Side-chain swaps in an antibody Fv against bacterial isopentenyl-diphosphate delta-isomerase

The antibody Fv covers a surface of bacterial isopentenyl-diphosphate delta-isomerase made up of exposed strands, an adjoining helical stretch rich in acidic residues, and a loop near the N-terminus. The heavy chain (HC) lies across the strands and the helical stretch, while the light chain (LC) reaches from the strands to the loop.

Target sequence: MEKVVLVNSQDEVLGQMEKMQAHENGLLHRAFSVFLFNKQGEMLLQKRAGEKYHSPNQWTNACCSHPRLGESYPDAAKRRIKEELGIDCDLTEKFHFIYKADVGDGLWEHELDYVFTGDFDGDFNLNPDEVSEIRYISLADLQKEIAENPDHFTEWFKIILDEYLSQLK

Starting Fv sequences: VH: QVQLQQSGAELVKPGASVKLSCKASGYIFTIYFIYWVKQRPGQGLEWIGEIYPKHGNTNFNEKFKSKATLTVDKSSSTAYMQLSSLTSEDSAVYYCTRESQKFYWGQGTLVTVSA VL: DIQMTQSPASLSVSVGETVTITCRASENVYDFLAWYQQKQGKSPQLLVYAADSLEDGVPSRFSGSGSGTQYSLKINSLQSEDFGSYYCQHNYGILPTFGGGTKLEIK

This is the structural model for those sequences.
């Protein structure tokens, strides 16, 4: 049973909670987002597997997940890109932010999200339980796709691109 | 830049309804909560409720559950609040606001309920 | 719903004085506490967020403190532009609420 780390707005630990309970109650918890780019400067997207508890079959950044209690954000990010994508790469922390989103079916996202970037051009070994597809896309084409079909993309990914795009550099 | 442009002042009779609008620009309308706030003359701020435009899902302050109805029109990036069964207690300035890292506020709409 | 009790409701003070406004939550709000200033006829303006973090551009004579259920806004050496109304607001969980406000008037 997966748990998340509950925090206050200053990232001080308040405890742990079962992941679904935290999402049902809109409680702030730790998260991270990884953005990967190839040599051409294109962004890696993953398509979330159909069995994910919210936002199934939507496109998003390379990896999004939750640190465990006592796990640092960089260690959690490296752990999950290995688990989901089968890769290792160097990651740079860029910024953090807090967001709320209604992801439907009585679930809310309320996350303190630490954002990492990295460069990767190698081979992947996808975990099909987590990720159904990947692709690279230019930022211009990505923004066009989001404008045309916003419901194909996760809420947090759209927030990051809408408000924090310049900070990904 | 984020802007919330609210509709103009309303003079309405007791027992009537009024629909206020809040047109958003400068951001992706569907992915941020819109909140509505009431302020009576010389009094404090009260949260009325919230709506998430993507789904249209709402949550209300208990005081306002039977008074206010929140909707959106995604094609025009406009949020609406309808106030029903108006009384003099409903005379106030009403704000819409959008949350992200900070709240962005509309300019307010004055509603005056007068016989 | 989490209720916010703000005190005092009004203050009449002179330029140069130091003022403390308090806000009590009916339950722990975990530092999801903001302070706003409102001038007559204007929208509220953020002063402090996360209980003690000063918004960019706000003068350093403003400070927030507190935790749990008890929070304060302090204004050192009041200036003439500081008169107006002040509100605390929690944003813990799904539904935020405001305190009742404090009207700060020139003596």
């Amino acid at each position: 049973m997966e748990k998340v780390v509950l925090v206050n707005s200053q990232d001080e630990v308040l405890g742990q909670m079962e992941k679904m309970q935290a999402h049902e109650n809109g409680l702030l918890h730790r998260a991270f987002s990884v953005f990967l780019f190839n040599k051409q400067g294109e962004m890696l997207l993953q398509k979330r597997a159909g069995e994910k508890y919210h936002s199934p079959n939507q496109w998003t950044n390379a990896c999004c997940s939750h640190p465990r209690l006592g796990e640092s954000y960089p260690d959690a990010a490296k752990r999950r890109i290995k688990e989901e994508l089968g890769i290792d790469c160097d990651l740079t922390e860029k910024f953090h932010f807090i967001y709320k989103a209604d992801v439907g079916d009585g679930l809310w996202e309320h996350e303190l999200d630490y954002v990492f970037t990295g460069d990767f051009d190698g081979d992947f070994n996808l975990n099909p339980d987590e990720v159904s597809e990947i692709r690279y896309i230019s930022l211009a084409d990505l923004q066009k796709e989001i404008a045309e079909n916003p419901d194909h993309f996760t809420e947090w990914f759209k927030i990051i691109l809408d408000e924090y795009l310049s900070q990904l550099k | 830049q984020v802007q919330l442009q609210q509709s103009g002042a309303e003079l309405v009779k007791p027992g009537a309804s009024v629909k206020l609008s809040c047109k958003a620009s400068g951001y992706i309308f569907t992915i941020y909560f819109i909140y509505w706030v009431k302020q009576r003359p010389g009094q404090g701020l009260e949260w009325i409720g919230e709506i998430y435009p993507k789904h249209g899902n709402t949550n209300f302050n208990e005081k306002f559950k039977s008074k206010a109805t929140l909707t959106v029109d995604k094609s025009s990036s406009t949020a609406y609040m309808q106030l029903s069964s108006l009384t003099s207690e409903d005379s106030a300035v009403y704000y819409c606001t959008r949350e992200s890292q900070k709240f962005y506020w509309g300019q307010g709409t004055l509603v005056t309920v007068s016989a | 719903d989490i209720q916010m009790t703000q005190s005092p409701a009004s203050l009449s003070v002179s330029v140069g004085e130091t003022v403390t406004i308090t806000c009590r939550a009916s339950e722990n709000v975990y530092d999801f506490l903001a302070w706003y200033q409102q001038k007559q006829g204007k929208s509220p303006q953020l002063l402090v967020y996360a209980a003690d973090s000063l918004e960019d551009g706000v003068p350093s004579r403003f400070s927030g403190s507190g935790s749990g259920t008890q929070y304060s806004l302090k204004i050192n050496s009041l200036q003439s532009e500081d008169f107006g109304s002040y509100y605390c607001q929690h944003n813990y969980g799904i539904l935020p609420t405001f305190g009742g406000g404090t009207k700060l008037e020139i003596k």

All structures and binding outcomes described here are computed predictions rather than measurements. Numbering is sequential along each chain and follows no antibody scheme. Binder residues carry the prefix HC or LC, and unprefixed residues belong to the target. Each mutant is built on and compared with the reference, the best design so far, which at first is the starting Fv.

The first mutant, HC H55Y with HC N57Y in CDR-H2, is predicted to be a far worse binder than the reference. In the reference, HC H55 hydrogen-bonds to the backbone of D102 and rests against D102 and G104, while HC N57 also hydrogen-bonds to D102. The mutant cannot be placed reliably on the target. The bulky tyrosines may not fit this close polar arrangement, although either swap could be responsible.

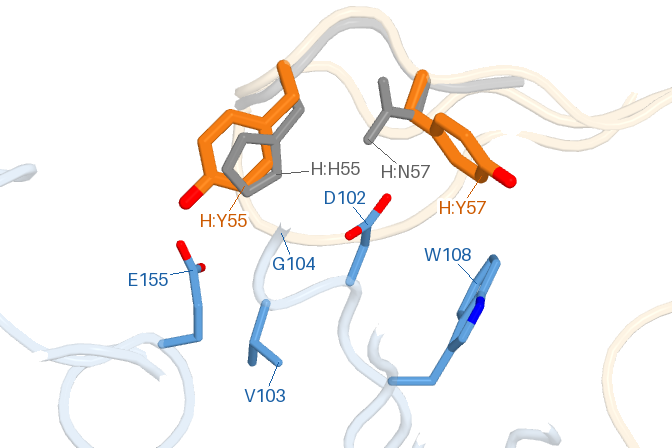
HC H55Y and HC N57Y, with old side chains in gray, new ones in orange, and target residues D102, V103, G104, W108 and E155 in blue. Each close-up shows one of several predicted models, with close polar atoms joined by dashes; some don't hold up in repeat predictions, and the text doesn't count them.

Predicted binding after LC N91D, in CDR-L3, is better than that of the reference. The asparagine hydrogen-bonds to K100, and the aspartate turns this contact into a salt bridge. The gain probably comes from placing a negative charge beside the lysine with almost no change in shape. This mutant becomes the reference.

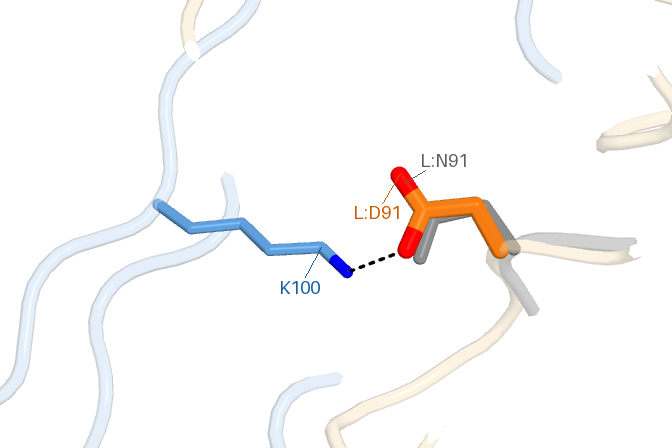
LC N91D beside target residue K100.

Combining HC F33Y in CDR-H1 with HC S100R in CDR-H3 is expected to render the Fv far less potent at binding the target. HC F33 lies against K100, A101, D102 and W108, whereas the tyrosine offers only a hydrogen bond to W108. The arginine replaces the serine's hydrogen bond to E163 with a salt bridge, packs against Y99 and I159, and hydrogen-bonds to Y164 and the I98 backbone. Losses elsewhere include the salt bridge from HC E99 to K100. The new contacts apparently fail to offset the disruption along the strands.

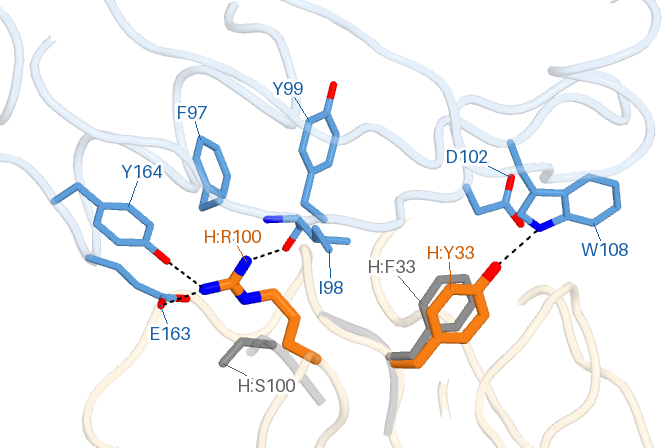
HC S100R and HC F33Y among target residues I98, Y99, D102, W108, E163 and Y164.

Carrying HC Y32I in CDR-H1 and HC Y52L in CDR-H2, the Fv is predicted to attach much less firmly. HC Y32 normally packs against I159 and hydrogen-bonds to D162 and E163, while HC Y52 covers A101 and D102 and hydrogen-bonds to E155. No dependable complex emerges for the mutant. Aliphatic side chains lack both the flat ring and the hydroxyl, which may matter at either site.

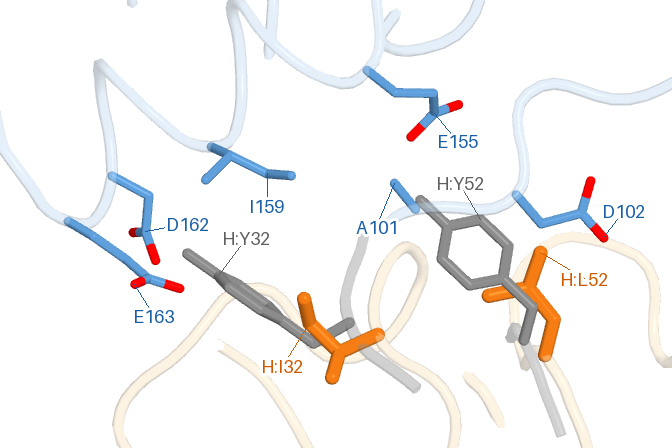
HC Y52L and HC Y32I with target residues A101, D102, E155, I159, D162 and E163.

The CDR-H3 mutant with HC R98H and HC Y104F is modelled to be about as good a binder as the reference. The arginine's salt bridge to E163 and the tyrosine's marginal contact with it both disappear, as does the hydrogen bond from HC S100, while HC Q101 gains a hydrogen bond to the I98 backbone. These polar contacts with E163 thus seem dispensable or replaceable. Neither swap is kept.

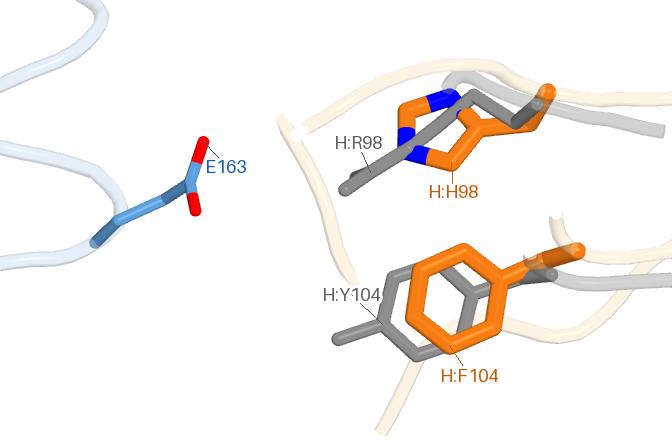
HC R98H and HC Y104F near target residue E163.

Computed binding after HC Y52I in CDR-H2 and HC E99R in CDR-H3 is far worse than that of the reference. The swaps remove the tyrosine that contacts A101, D102 and E155 and the glutamate that pairs with K100, and the resulting binding mode is uncertain. An arginine facing the lysine is plausibly repelled, but its effect cannot be separated from loss of the tyrosine.

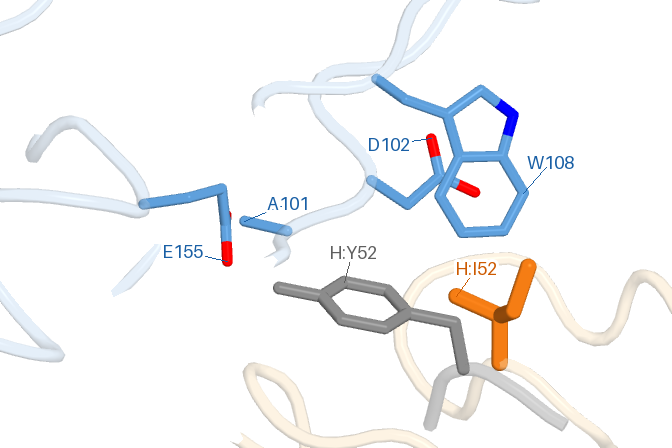
HC Y52I with target residues A101, D102, W108 and E155.

HC K54L, in CDR-H2, is predicted to make the Fv less potent at binding. The lysine forms a salt bridge with E155, despite lying near the positive K158. Leucine only grazes D151, E155 and K158, and HC Q101 loses its hold on Y164. The attraction to E155 appears to be worth more than relief from the neighboring like charge.

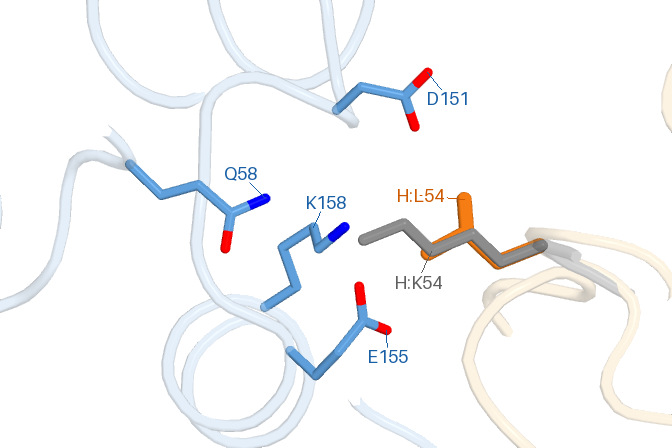
HC K54L with target residues Q58, D151, E155 and K158.

With HC I28D in CDR-H1, the Fv is expected to attach less firmly. The backbone hydrogen bond from this position to D162 survives, but the isoleucine's packing against that residue is gone. Lost packing, and perhaps the placement of one carboxylate near another, would account for the decline.

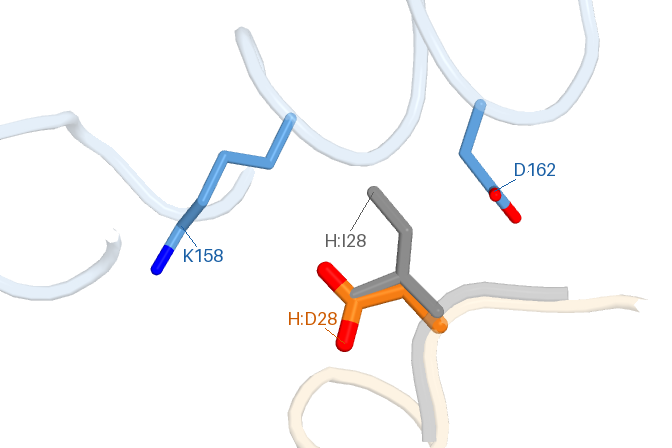
HC I28D beside target residues K158 and D162.

The mutant with HC Y27F in CDR-H1 and LC Y30F in CDR-L1 is predicted to bind about as well as the reference. Either ring at HC 27 merely brushes D162, and either ring at LC 30 rests on L14, suggesting that neither hydroxyl contributes much. Packing of HC H55 on V103 and of LC Y92 on L27 is lost without evident cost. The reference stays the same.

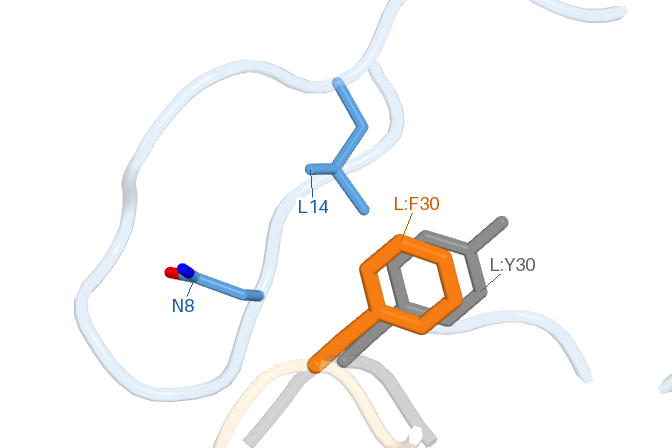
LC Y30F with target residues N8 and L14.

Modelled binding after HC Y32F and HC Y52N is far worse than that of the reference. Phenylalanine lacks the hydroxyl for hydrogen bonding near D162 and E163, and asparagine lacks the ring that covers A101 and D102. The mutant has no trustworthy placement from which to read new contacts. Every mutant so far that replaces HC Y52 fares very poorly, which implicates that tyrosine, though always alongside another swap.

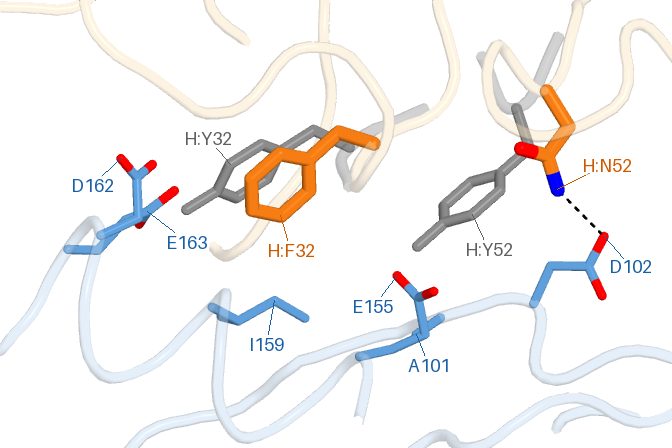
HC Y32F and HC Y52N with target residues A101, D102, E155, I159, D162 and E163.

HC E99Y in CDR-H3 and LC F32L in CDR-L1 are together expected to leave the Fv about equally potent at binding. The tyrosine packs against K100 in place of the glutamate's salt bridge. The leucine keeps the phenylalanine's contacts with S9 and L28 but gives up N8 and H110, while LC Y30 gains packing on N8 and a backbone hydrogen bond with S9. Gains and losses may cancel, and the swaps are not carried forward.

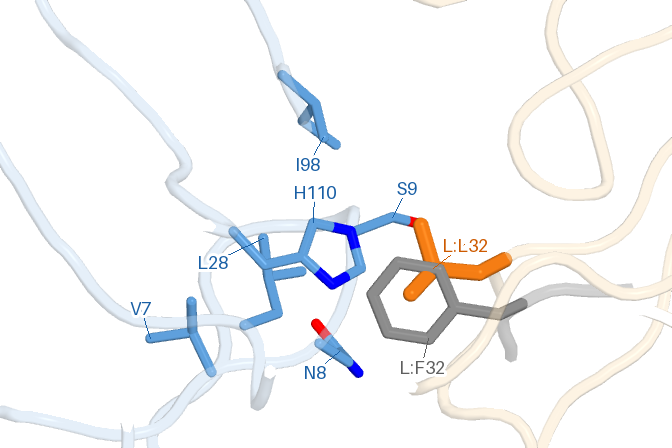
LC F32L among target residues N8, S9, L28 and H110.

Carrying HC Y27F alone, the Fv is predicted to attach with about equal firmness. Both side chains make only glancing contact with D162, consistent with a peripheral position where the hydroxyl matters little. The reference retains its tyrosine.

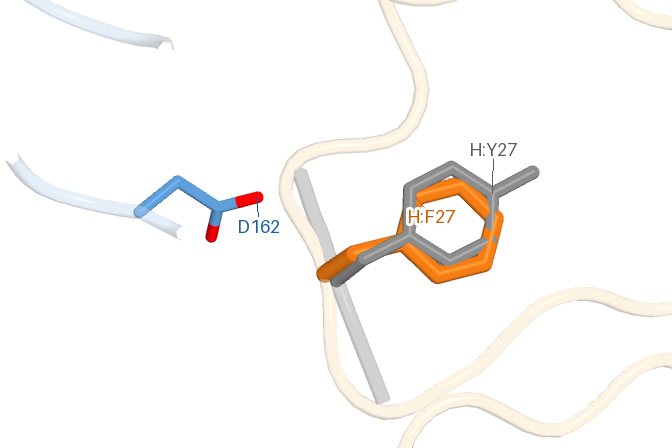
HC Y27F near target residue D162.

The mutant with HC I31V in CDR-H1 and LC F32E in CDR-L1 is computed to be a better binder than the reference. Valine preserves the isoleucine's packing on K158 and I159, and nearby HC I28 now also reaches K158. The glutamate exchanges the ring's broad contact with N8, S9, L28 and H110 for packing on S9 and hydrogen bonds to its side chain and backbone. A hydrogen-bond acceptor plausibly suits this polar loop, although neither swap is tested alone. Both enter the reference.

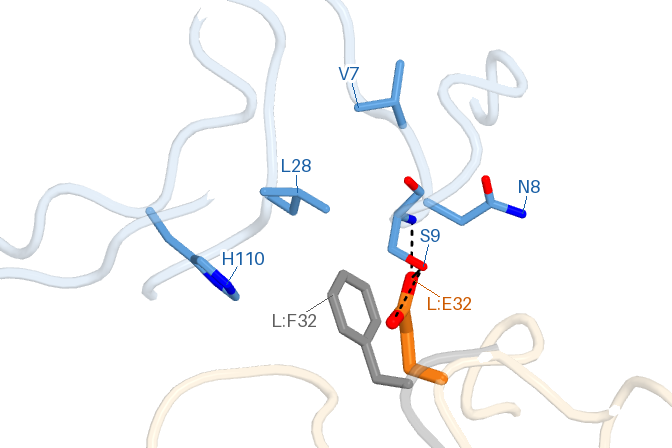
LC F32E among target residues V7, N8, S9, L28 and H110.

Predicted binding after HC F33S is far worse than that of the new reference. The phenylalanine spans K100, A101, D102 and W108, whereas serine makes no lasting contact. HC Y52 also loses packing on A101 and E155, and HC H55 loses its hydrogen bond to the D102 backbone. The ring therefore seems both to fill this patch and to help seat CDR-H2.

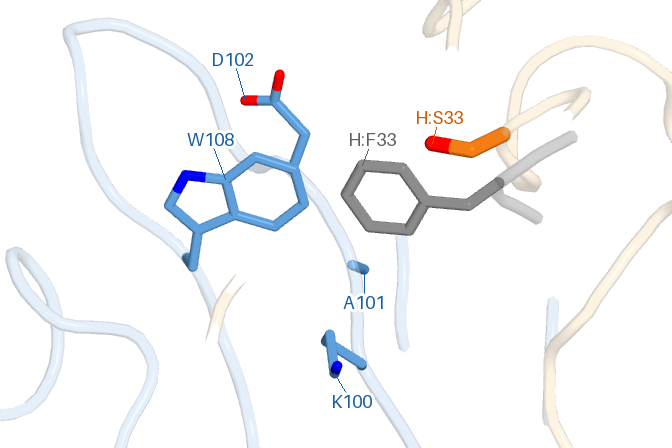
HC F33S with target residues K100, A101, D102 and W108.

HC E99G is expected to render the Fv less potent at binding. The salt bridge to K100 vanishes with the side chain, and hydrogen bonds from HC I28 to D162 and from HC S100 to E163 are lost, despite new LC bonds to H110 and Q10. Since tyrosine is tolerated here in a paired swap, the position may need a side chain that engages K100 by either charge or packing. Glycine may also loosen CDR-H3.

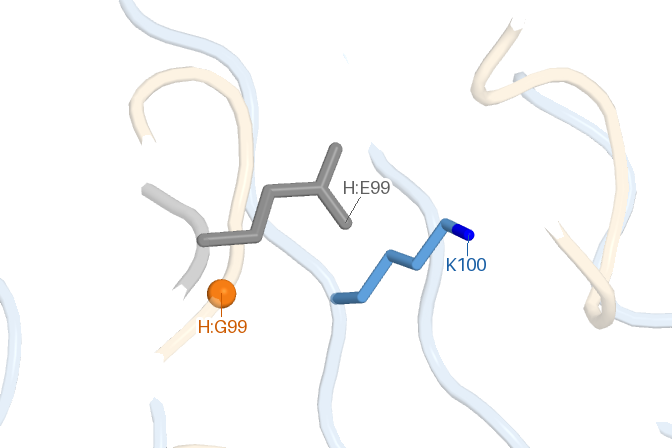
HC E99G beside target residue K100.

With HC F33M, the Fv is modelled to attach much less firmly. Methionine still reaches W108 but misses K100, A101 and D102, and CDR-H2 loses the same contacts as with serine. Hydrophobicity alone appears insufficient. Together with the serine and tyrosine mutants, this suggests a site fitted to a flat, unsubstituted ring.

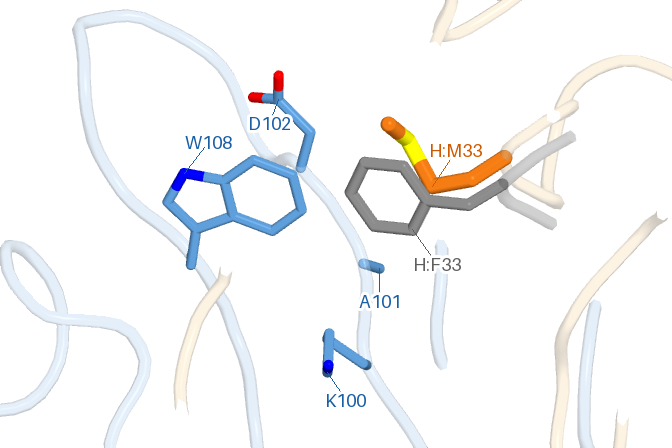
HC F33M with target residues K100, A101, D102 and W108.

The mutant with HC Y32H in CDR-H1 and HC S100L in CDR-H3 is predicted to be a better binder than the reference. Histidine stays against I159 but gives up the tyrosine's contacts with D162 and E163. Leucine trades the serine's hydrogen bond to E163 for packing against Y99, I159, E163 and Y164. Filling this largely nonpolar patch may outweigh the lost hydrogen bonds, and leucine may fit more easily than the longer arginine tried earlier, though no mutant isolates either effect. Both swaps are kept.

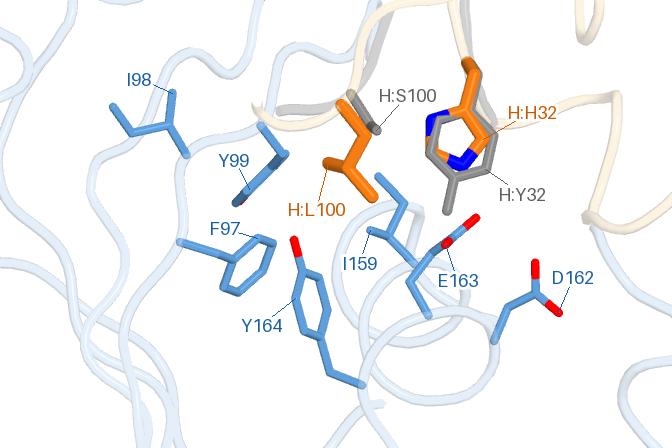
HC S100L and HC Y32H among target residues Y99, I159, D162, E163 and Y164.

This last mutant is the best design overall, carrying HC I31V, HC Y32H, HC S100L, LC F32E and LC N91D. Its interface is modelled with confidence, and it is predicted to bind far better than the starting Fv.

Final Fv sequences: VH: QVQLQQSGAELVKPGASVKLSCKASGYIFTVHFIYWVKQRPGQGLEWIGEIYPKHGNTNFNEKFKSKATLTVDKSSSTAYMQLSSLTSEDSAVYYCTRELQKFYWGQGTLVTVSA VL: DIQMTQSPASLSVSVGETVTITCRASENVYDELAWYQQKQGKSPQLLVYAADSLEDGVPSRFSGSGSGTQYSLKINSLQSEDFGSYYCQHDYGILPTFGGGTKLEIK

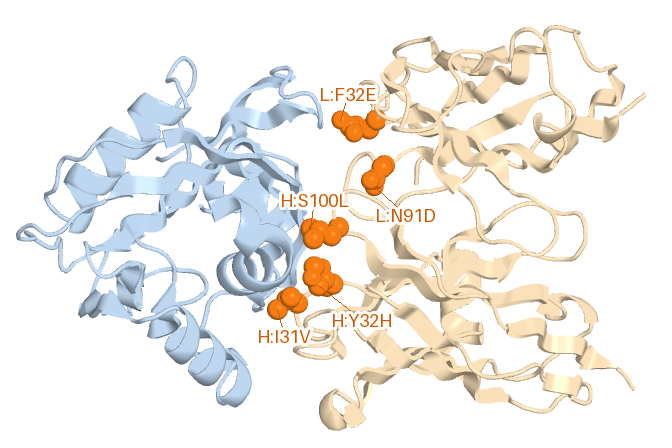
The whole final complex, with the target in pale blue, the binder in pale orange and side chains that differ from the start as orange spheres.

The predictions favor a binder anchored on the target's strands by phenylalanine at HC 33, probably supported by tyrosine at HC 52 and by the polar HC H55 and HC N57 at D102. They favor complementary charges, with aspartate at LC 91 and glutamate at HC 99 facing K100, and lysine at HC 54 facing E155. Along the helical stretch they favor nonpolar packing from HC 28 and HC 31. Paired swaps further support leucine at HC 100 with histidine at HC 32, and glutamate at LC 32, facing S9, with valine at HC 31.

Changes to avoid are replacing HC F33, putting aspartate at HC 28 near D162, exchanging HC K54 for leucine and reducing HC 99 to glycine. On the less direct evidence of double mutants, the predictions also disfavor losing HC Y52, placing arginine opposite K100 and introducing tyrosines at HC 55 and HC 57.